A minibinder for a bacterial response regulator

The target is a response regulator from the Terrabacteria group, and the sequence shown may be just one domain of the protein.

Target sequence: MAQRILIVEDQKDVAELIEVVLEGEGYTVAVAADGARGLMLARDWSPDLILMDVMLPGVDGGTLIARLRDEVGTANLPIIAMSASSTLRDRTGELEADALLSKPFDVDALLAQVQFLLARGRGESGDNGGSPST

Starting binder, 65 residues: MSELERLEIAEKELMEILKERTNILMMLEQDPDADEDEIEKSSDLIKEYIKEYKEVRKRKREVLQ

Backbone model:
């Protein structure tokens, strides 16, 4: 079964390139051009992994990551944050992502991170947290 | 060399160009001295390579029918 990757990136041409690259590797891809659509697809499209640009217009991507971590249905989704070329902690240290790629990054490094996190995160959590002991 | 083999080579070459162009566009977006015309020209070039890539994949499907 093809794994699903959600790209949250406001630069359409960057997003389309990453989409084409990931589709060439056999992934199913959806693109959100803004944070609101990104949250909607994260909840409703059930991605296996999210690529999240921290530098989104209107909403900081770190805030979006924190919101996803706060929600039971999305808290355990693997997230790769894509960040500006400054240090990993220049924003505020609030990135709760599983990996961070500093732009500009090597696209082959992106693909390796995607493969690694999908292998690690898939099926590991069980997502059975709704079964109380009573 | 068969047409399918030529199309597979072209597909791989276009993918490598697309990967390189992704990195270049990201560099331009990070550069405070890059102007919007440079970014637009880079984006337009990317669109042309995506179009070529999709055409090669379409031709591959046609050959395989």
């Amino acid at each position: 079964m093809a794994q699903r990757i959600l790209i949250v990136e406001d630069q359409k041409d960057v997003a389309e390139l990453i989409e084409v690259v990931l589709e060439g590797e056999g992934y199913t891809v959806a693109v959100a051009a803004d944070g609101a659509r990104g949250l909607m697809l994260a909840r409703d499209w059930s991605p296996d992994l999210i690529l999240m640009d921290v530098m989104l217009p209107g909403v900081d991507g770190g805030t979006l990551i924190a919101r996803l971590r706060d929600e039971v249905g999305t808290a355990n989704l693997p997230i790769i944050a894509m960040s500006a070329s400054s240090t990993l902690r220049d924003r505020t240290g609030e990135l709760e992502a599983d990996a961070l790629l500093s732009k500009p990054f090597d696209v082959d490094a992106l693909l390796a991170q995607v493969q690694f996190l999908l292998a690690r995160g898939r099926g590991e959590s069980g997502d059975n947290g709704g079964s109380p002991s009573t | 060399m068969s047409e399918l083999e030529r199309l597979e080579i072209a597909e791989k070459e276009l993918m490598e160009i697309l990967k390189e162009r992704t990195n270049i566009l990201m560099m331009l977006e990070q550069d405070p001295d890059a102007d919007e015309d440079e970014i637009e020209k880079s984006s337009d070039l990317i669109k042309e390579y995506i179009k070529e890539y999709k055409e090669v994949r379409k031709r591959k499907r046609e050959v395989l029918q």

The site combines a helical face of the target, bearing Asp13, Val14, Glu16, Leu17, Val20 and Val21, with loop residues Gln11, Ala84 and Lys103 to Phe105, and with Val107 and Asp108 on another helix. The binder meets it with two helices. All structures and binding effects described here are computational predictions, not measurements. Each trial makes a replacement in the best design so far, called the template, and is compared with it.

Trial 1. Leu18→Phe enlarges a side chain on the binder's first helix that rests against target Leu17. Predicted affinity is about the same, and leucine stays. The ring keeps that contact and reaches target Val20, so there appears to be room for more bulk, though little reward for it.

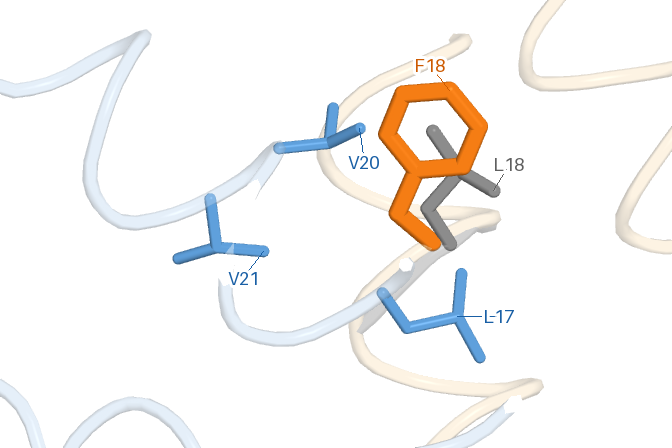
Binder Leu18→Phe, with the old side chain in gray, the new one in orange, and target Leu17, Val20 and Val21 in blue. The close-ups each come from a single predicted structure, whose polar contacts are dashed; the discussion ignores those that don't recur across predictions.

Trial 2. Lys47→Asn removes a positive charge from the binder's second helix, where the lysine only grazes target Asp13. The calculation has no clear preference, so the template is unchanged. Asparagine brushes target Glu16 instead, and neither side chain seems engaged enough to matter.

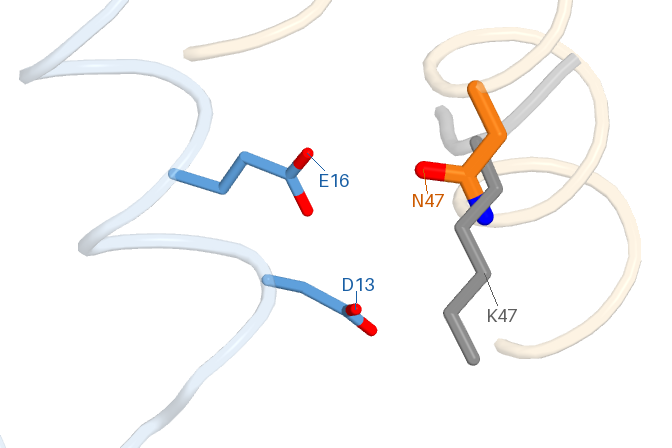
Binder Lys47→Asn near target Asp13 and Glu16.

Trial 3. Glu29→His changes a first-helix residue that lies against target Gln11. It is expected to enhance affinity greatly, and this design becomes the template. Histidine packs against both Gln11 and Asp13 of the target and hydrogen-bonds to each. Elsewhere, binder Lys47 gains a salt bridge to target Glu16, while binder Glu16 comes near the like charge of target Asp108. The likely benefit is that a hydrogen-bond donor replaces a negative charge beside the acidic Asp13.

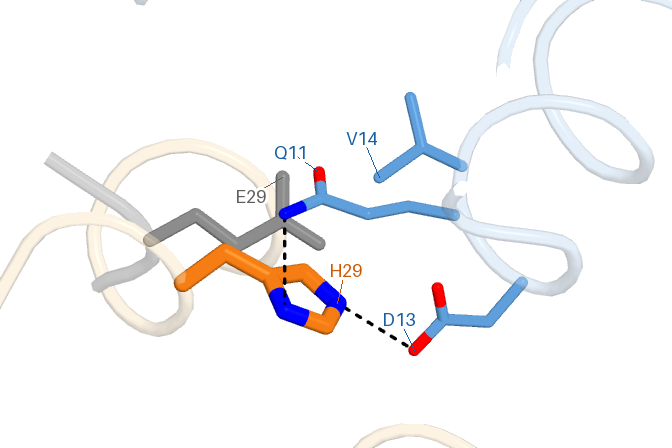
Binder Glu29→His with target Gln11, Asp13 and Val14.

Trial 4. Ile50→Lys puts a charge on the second helix, where isoleucine covers target Glu16, Leu17 and Val20. The variant is predicted to bind far worse and is set aside. Lysine still meets Leu17 and Val20 and forms a salt bridge with target Glu16, but binder Lys47 loses its own bridge there, and binder His29 loses its hydrogen bond to target Gln11. One ion pair merely replaces another, probably at the cost of holding a charge against nonpolar surface.

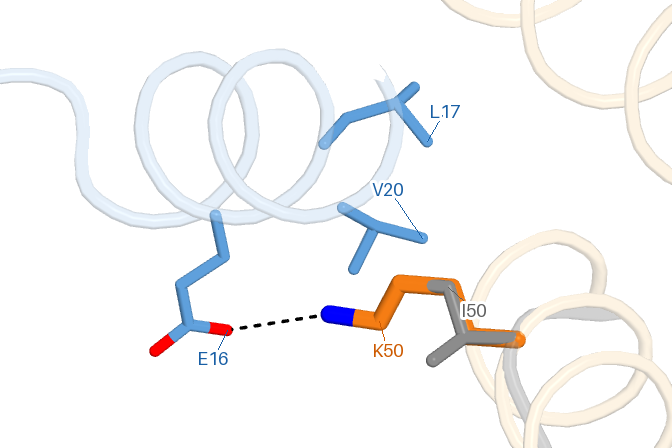
Binder Ile50→Lys with target Glu16, Leu17 and Val20.

Trial 5. Thr22→Ile makes a first-helix residue that touches target Leu17 and Val107 larger and fully nonpolar. Predicted binding hardly moves, and threonine is retained. Isoleucine adds target Ile18 and Val21 to those contacts, while the bridge from binder Lys47 to target Glu16 disappears. Touching more residues does not by itself improve a design.

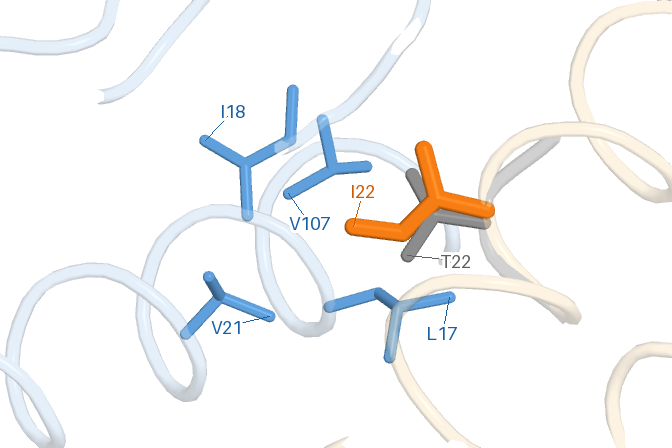
Binder Thr22→Ile among target Leu17, Ile18, Val21 and Val107.

Trial 6. Met26→Glu introduces an acid on the first helix, where methionine nestles against target Val14, Lys103, Pro104 and Phe105. It is strongly disfavored by the calculation, so methionine stays. Glutamate reaches the same residues but makes no salt bridge with Lys103. Binder His29 also stops packing against target Asp13, and binder Lys47 loses its bridge. A carboxylate is costly to take out of water, and this largely nonpolar patch probably offers little in return.

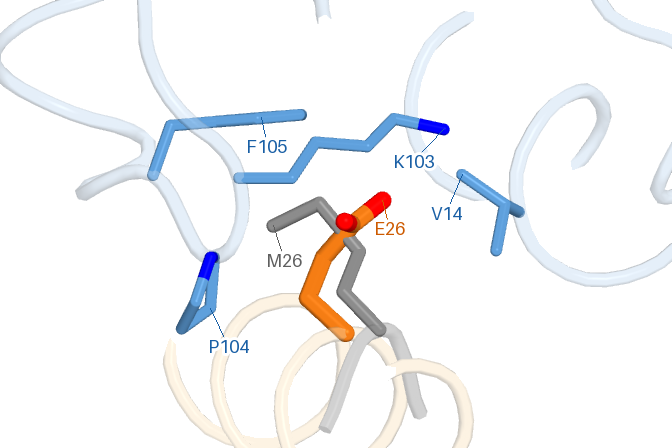
Binder Met26→Glu with target Val14, Lys103, Pro104 and Phe105.

Trial 7. Leu18→Ala trims the side chain resting on target Leu17 to a methyl group. This is expected to reduce affinity sharply and is not kept. Alanine scarcely reaches Leu17, binder Leu25 parts from target Val14, and binder His29 loses its hydrogen bonds to target Gln11 and Asp13. Since phenylalanine is tolerated here, bulk at position 18 may help seat the helix for contacts farther along.

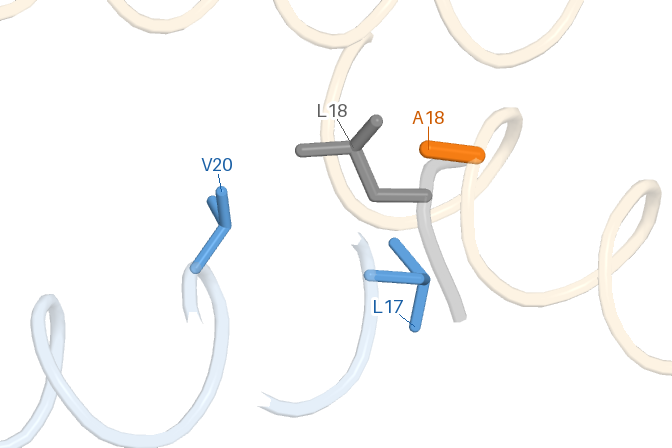
Binder Leu18→Ala beside target Leu17 and Val20.

Trial 8. Lys19→Ile replaces a first-helix lysine that leans on target Val107 and forms a salt bridge with target Asp108. The design is predicted to bind much worse, and lysine remains. Isoleucine preserves the Val107 contact but cannot pair with the acid. Other contacts shift too: binder Thr22, for example, trades target Val107 for Val14, and binder Lys54 gains a bridge to target Glu16. Losing the charge pair with Asp108 is the simplest explanation.

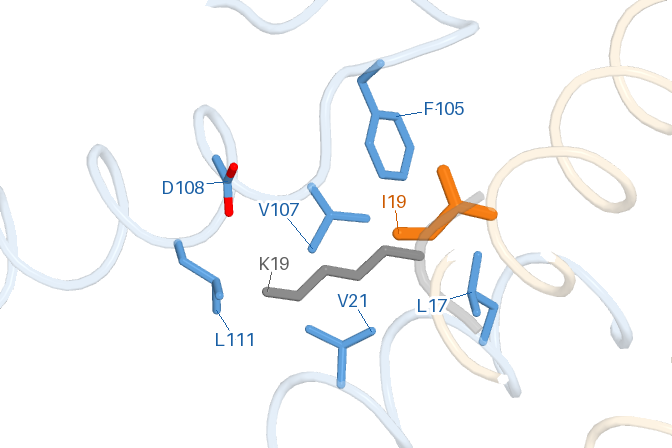
Binder Lys19→Ile with target residues including Val21, Val107 and Asp108.

Trial 9. His29→Ser shortens the residue that packs against and hydrogen-bonds to target Gln11 and Asp13. The calculation disfavors it by a wide margin, so histidine stays. Serine keeps only a hydrogen bond to Gln11, and binder Thr22 and Ile46 lose their packing against target Val107 and Leu17, respectively. Polarity alone seems insufficient here, and the side chain probably needs the length to engage Asp13.

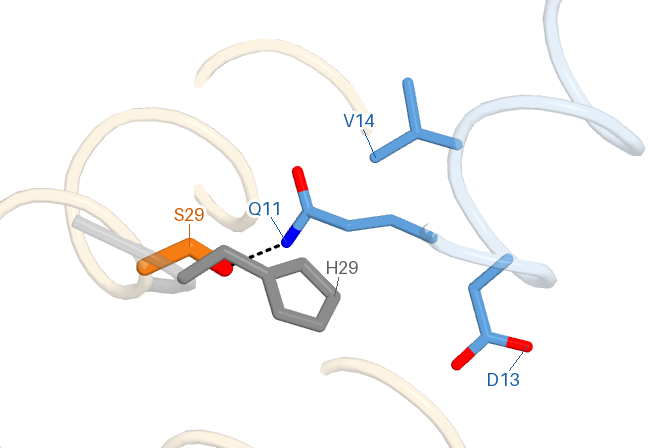
Binder His29→Ser with target Gln11, Asp13 and Val14.

Trial 10. Ile50→Met exchanges the branched side chain over target Glu16, Leu17 and Val20 for an unbranched, still nonpolar one. It is expected to reduce affinity and is dropped. Methionine touches the same residues, although binder Lys47 again loses its bridge to target Glu16. The direct contacts do not explain the difference, but the stiffer isoleucine may fit better than flexible methionine or lysine.

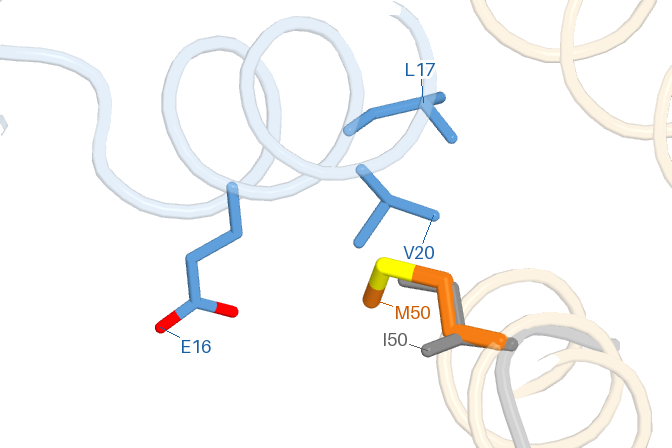
Binder Ile50→Met with target Glu16, Leu17 and Val20.

Trial 11. Met15→Glu places a negative charge on the first helix, where methionine lies against target Val21. The variant is predicted to bind far worse, leaving the template as it is. Glutamate finds no lasting contact with the target, and the bridge from binder Lys47 is lost as well. The replacement probably removes a useful hydrophobic contact at this end of the interface.

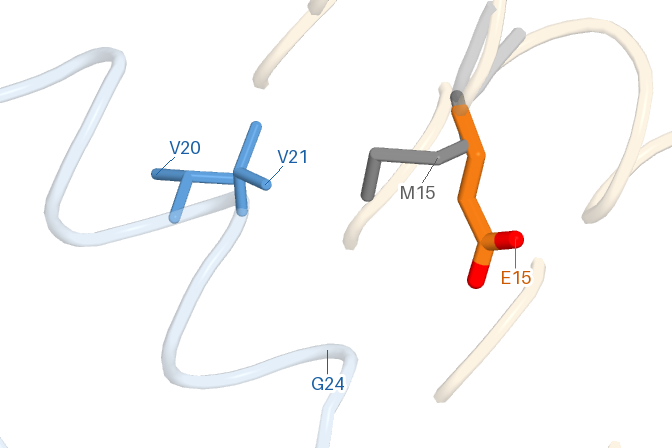
Binder Met15→Glu near target Val20, Val21 and Gly24.

Trial 12. Asn23→Val alters a first-helix residue that only skims target Pro104, Phe105 and Asp106. It is favored by the calculation, and Val23 joins His29 in the template. Valine makes similarly faint contact with Pro104 and Phe105, so no new interaction accounts for the gain. A small nonpolar group may simply sit more comfortably than an amide beside these rings.

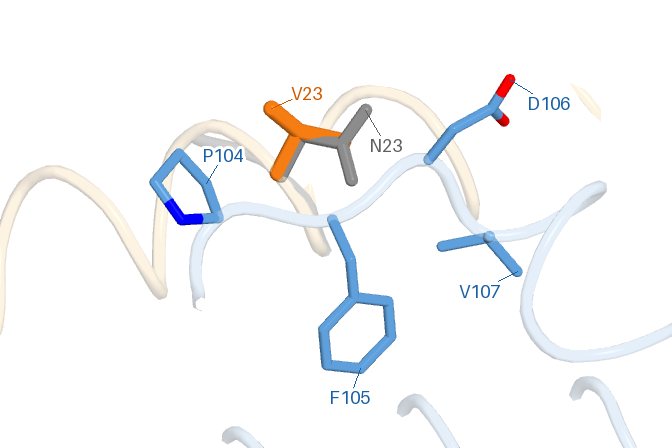
Binder Asn23→Val beside target Pro104, Phe105, Asp106 and Val107.

Trial 13. Arg57→Thr removes a long, positive side chain from the second helix, where it just reaches target Glu23 and Gly24. Expected affinity is essentially unchanged, and arginine is retained. Threonine has no persistent target contact, which suggests that the arginine contributes little despite the nearby acid.

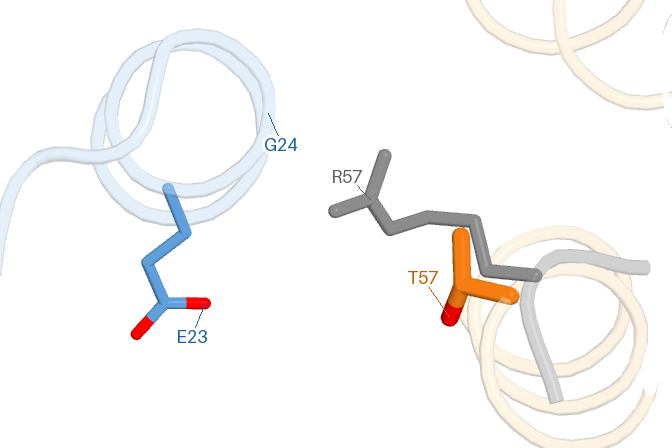
Binder Arg57→Thr near target Glu23 and Gly24.

Trial 14. Thr22→Phe sets an aromatic ring where threonine meets target Leu17 and Val107. The design is predicted to bind about as well as the template and is not adopted. The ring adds target Ile18 and Phe105, and binder Ser43 gains a hydrogen bond to target Asp13. However, binder Leu18 and Met26 lose their packing against target Leu17 and Val14, respectively. As with isoleucine here, gains and losses may cancel.

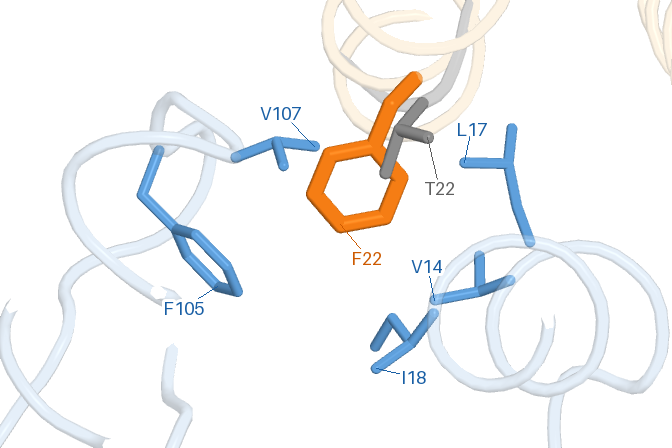
Binder Thr22→Phe among target Val14, Leu17, Ile18, Phe105 and Val107.

Trial 15. Ile46→Gly deletes a second-helix side chain that presses on target Leu17. It is expected to enhance affinity, and Gly46 enters the template. Glycine hardly touches Leu17, but binder Arg21 now packs against that residue, and binder Ser43 hydrogen-bonds to target Asp13. Glycine usually destabilizes a helix, so the benefit plausibly comes from giving neighboring residues room to settle onto the target.

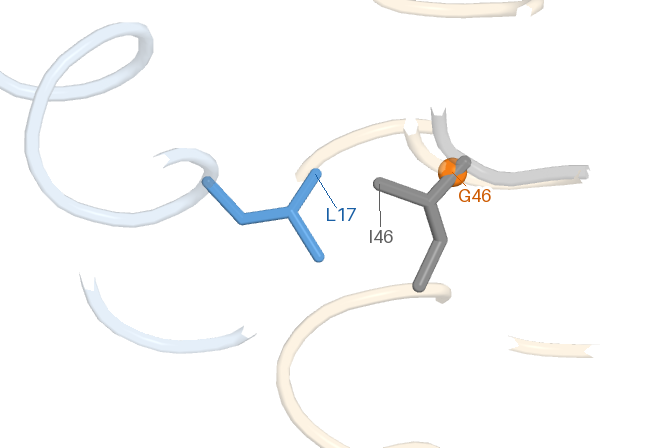
Binder Ile46→Gly beside target Leu17.

Trial 16. Leu18→Asp puts a short acid in place of a leucine that, in the present template, only brushes target Leu17, Val20 and Val21. The variant is predicted to bind worse and is set aside. Aspartate makes the same light contacts, so the likely difficulty is a charge facing nonpolar surface, perhaps along with the loss of bulk seen with alanine.

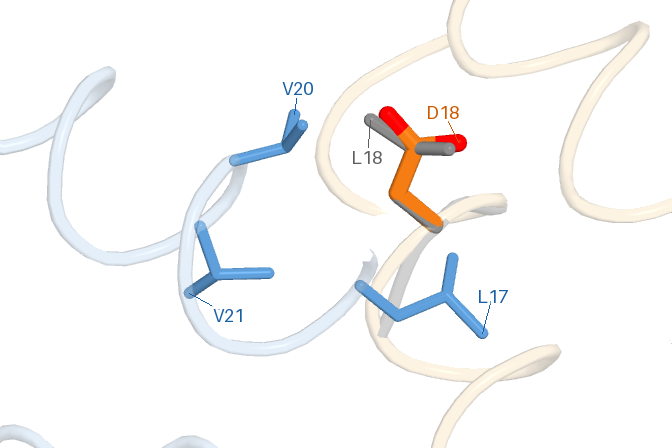
Binder Leu18→Asp with target Leu17, Val20 and Val21.

Trial 17. Asp33→Lys reverses a charge in the binder's loop, at a residue with no stable target contact. The calculation is indifferent, and aspartate stays. Lysine finds no partner either, presumably because the position is too far from the target for its charge to count.

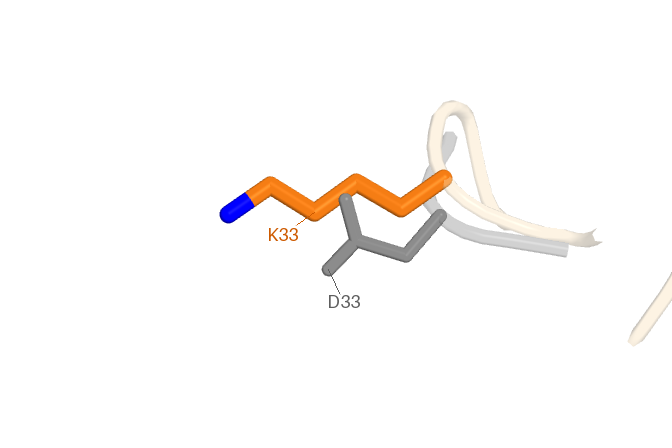
Binder Asp33→Lys, with no target residue close enough to be drawn.

Trial 18. Lys54→Gln neutralizes a second-helix residue that now lightly touches target Val20. Predicted affinity stays level, and the template keeps lysine. Glutamine grazes target Val20 and Glu23, suggesting an edge position where a positive charge is dispensable.

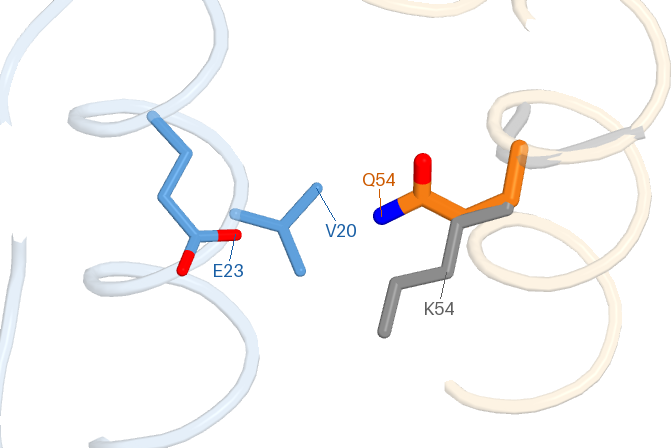
Binder Lys54→Gln near target Val20 and Glu23.

Trial 19. His29→Arg replaces the histidine that, in this template, lies against target Gln11 and Asp13 and hydrogen-bonds to Asp13. The two designs are predicted to bind about equally, and histidine is kept. Arginine packs against both residues and forms a salt bridge with Asp13. Taken with glutamate and serine, this suggests that the position needs a donor able to reach Asp13, with a full positive charge being optional.

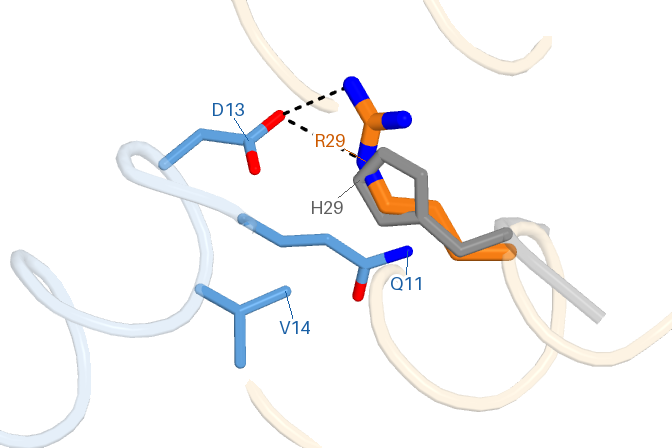
Binder His29→Arg with target Gln11, Asp13 and Val14.

The best design overall carries Asn23→Val + Glu29→His + Ile46→Gly. It is predicted to bind far better than the starting binder, and its interface is modelled with confidence.

Final sequence: MSELERLEIAEKELMEILKERTVILMMLHQDPDADEDEIEKSSDLGKEYIKEYKEVRKRKREVLQ

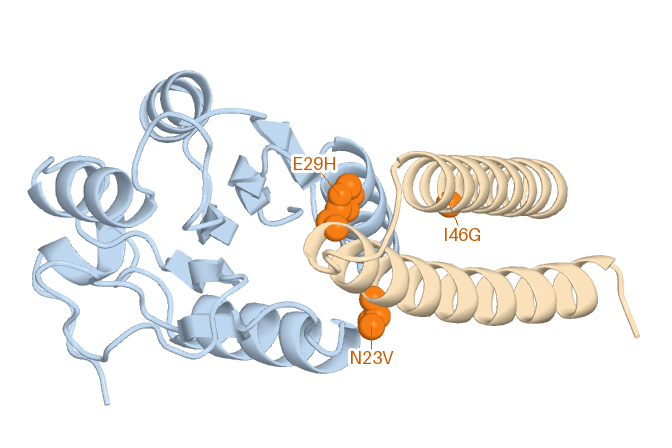
The final complex, with the target in pale blue, the binder in pale orange, and the replacements Asn23→Val + Glu29→His + Ile46→Gly as orange spheres.

Against this target, the predictions favor nonpolar packing flanked by well-placed polar partners. On the binder's first helix, Met15 covers target Val21, position 18 suits a bulky nonpolar residue such as leucine or phenylalanine, and Met26 spans target Val14 and the Lys103 to Phe105 loop. On the second, Ile50 is preferred to methionine or lysine over target Leu17 and Val20. Among the target's acids, Asp108 is matched by binder Lys19, and Asp13 by histidine or arginine at binder position 29.

The calculation also favors valine over asparagine at binder position 23 and glycine over isoleucine at 46, for less certain reasons, and is indifferent to the replacements tried at 22, 33, 47, 54 and 57. It argues against acids at 15, 18, 26 or 29, lysine at 50, very small side chains at 18 or 29, and giving up the salt bridge at 19.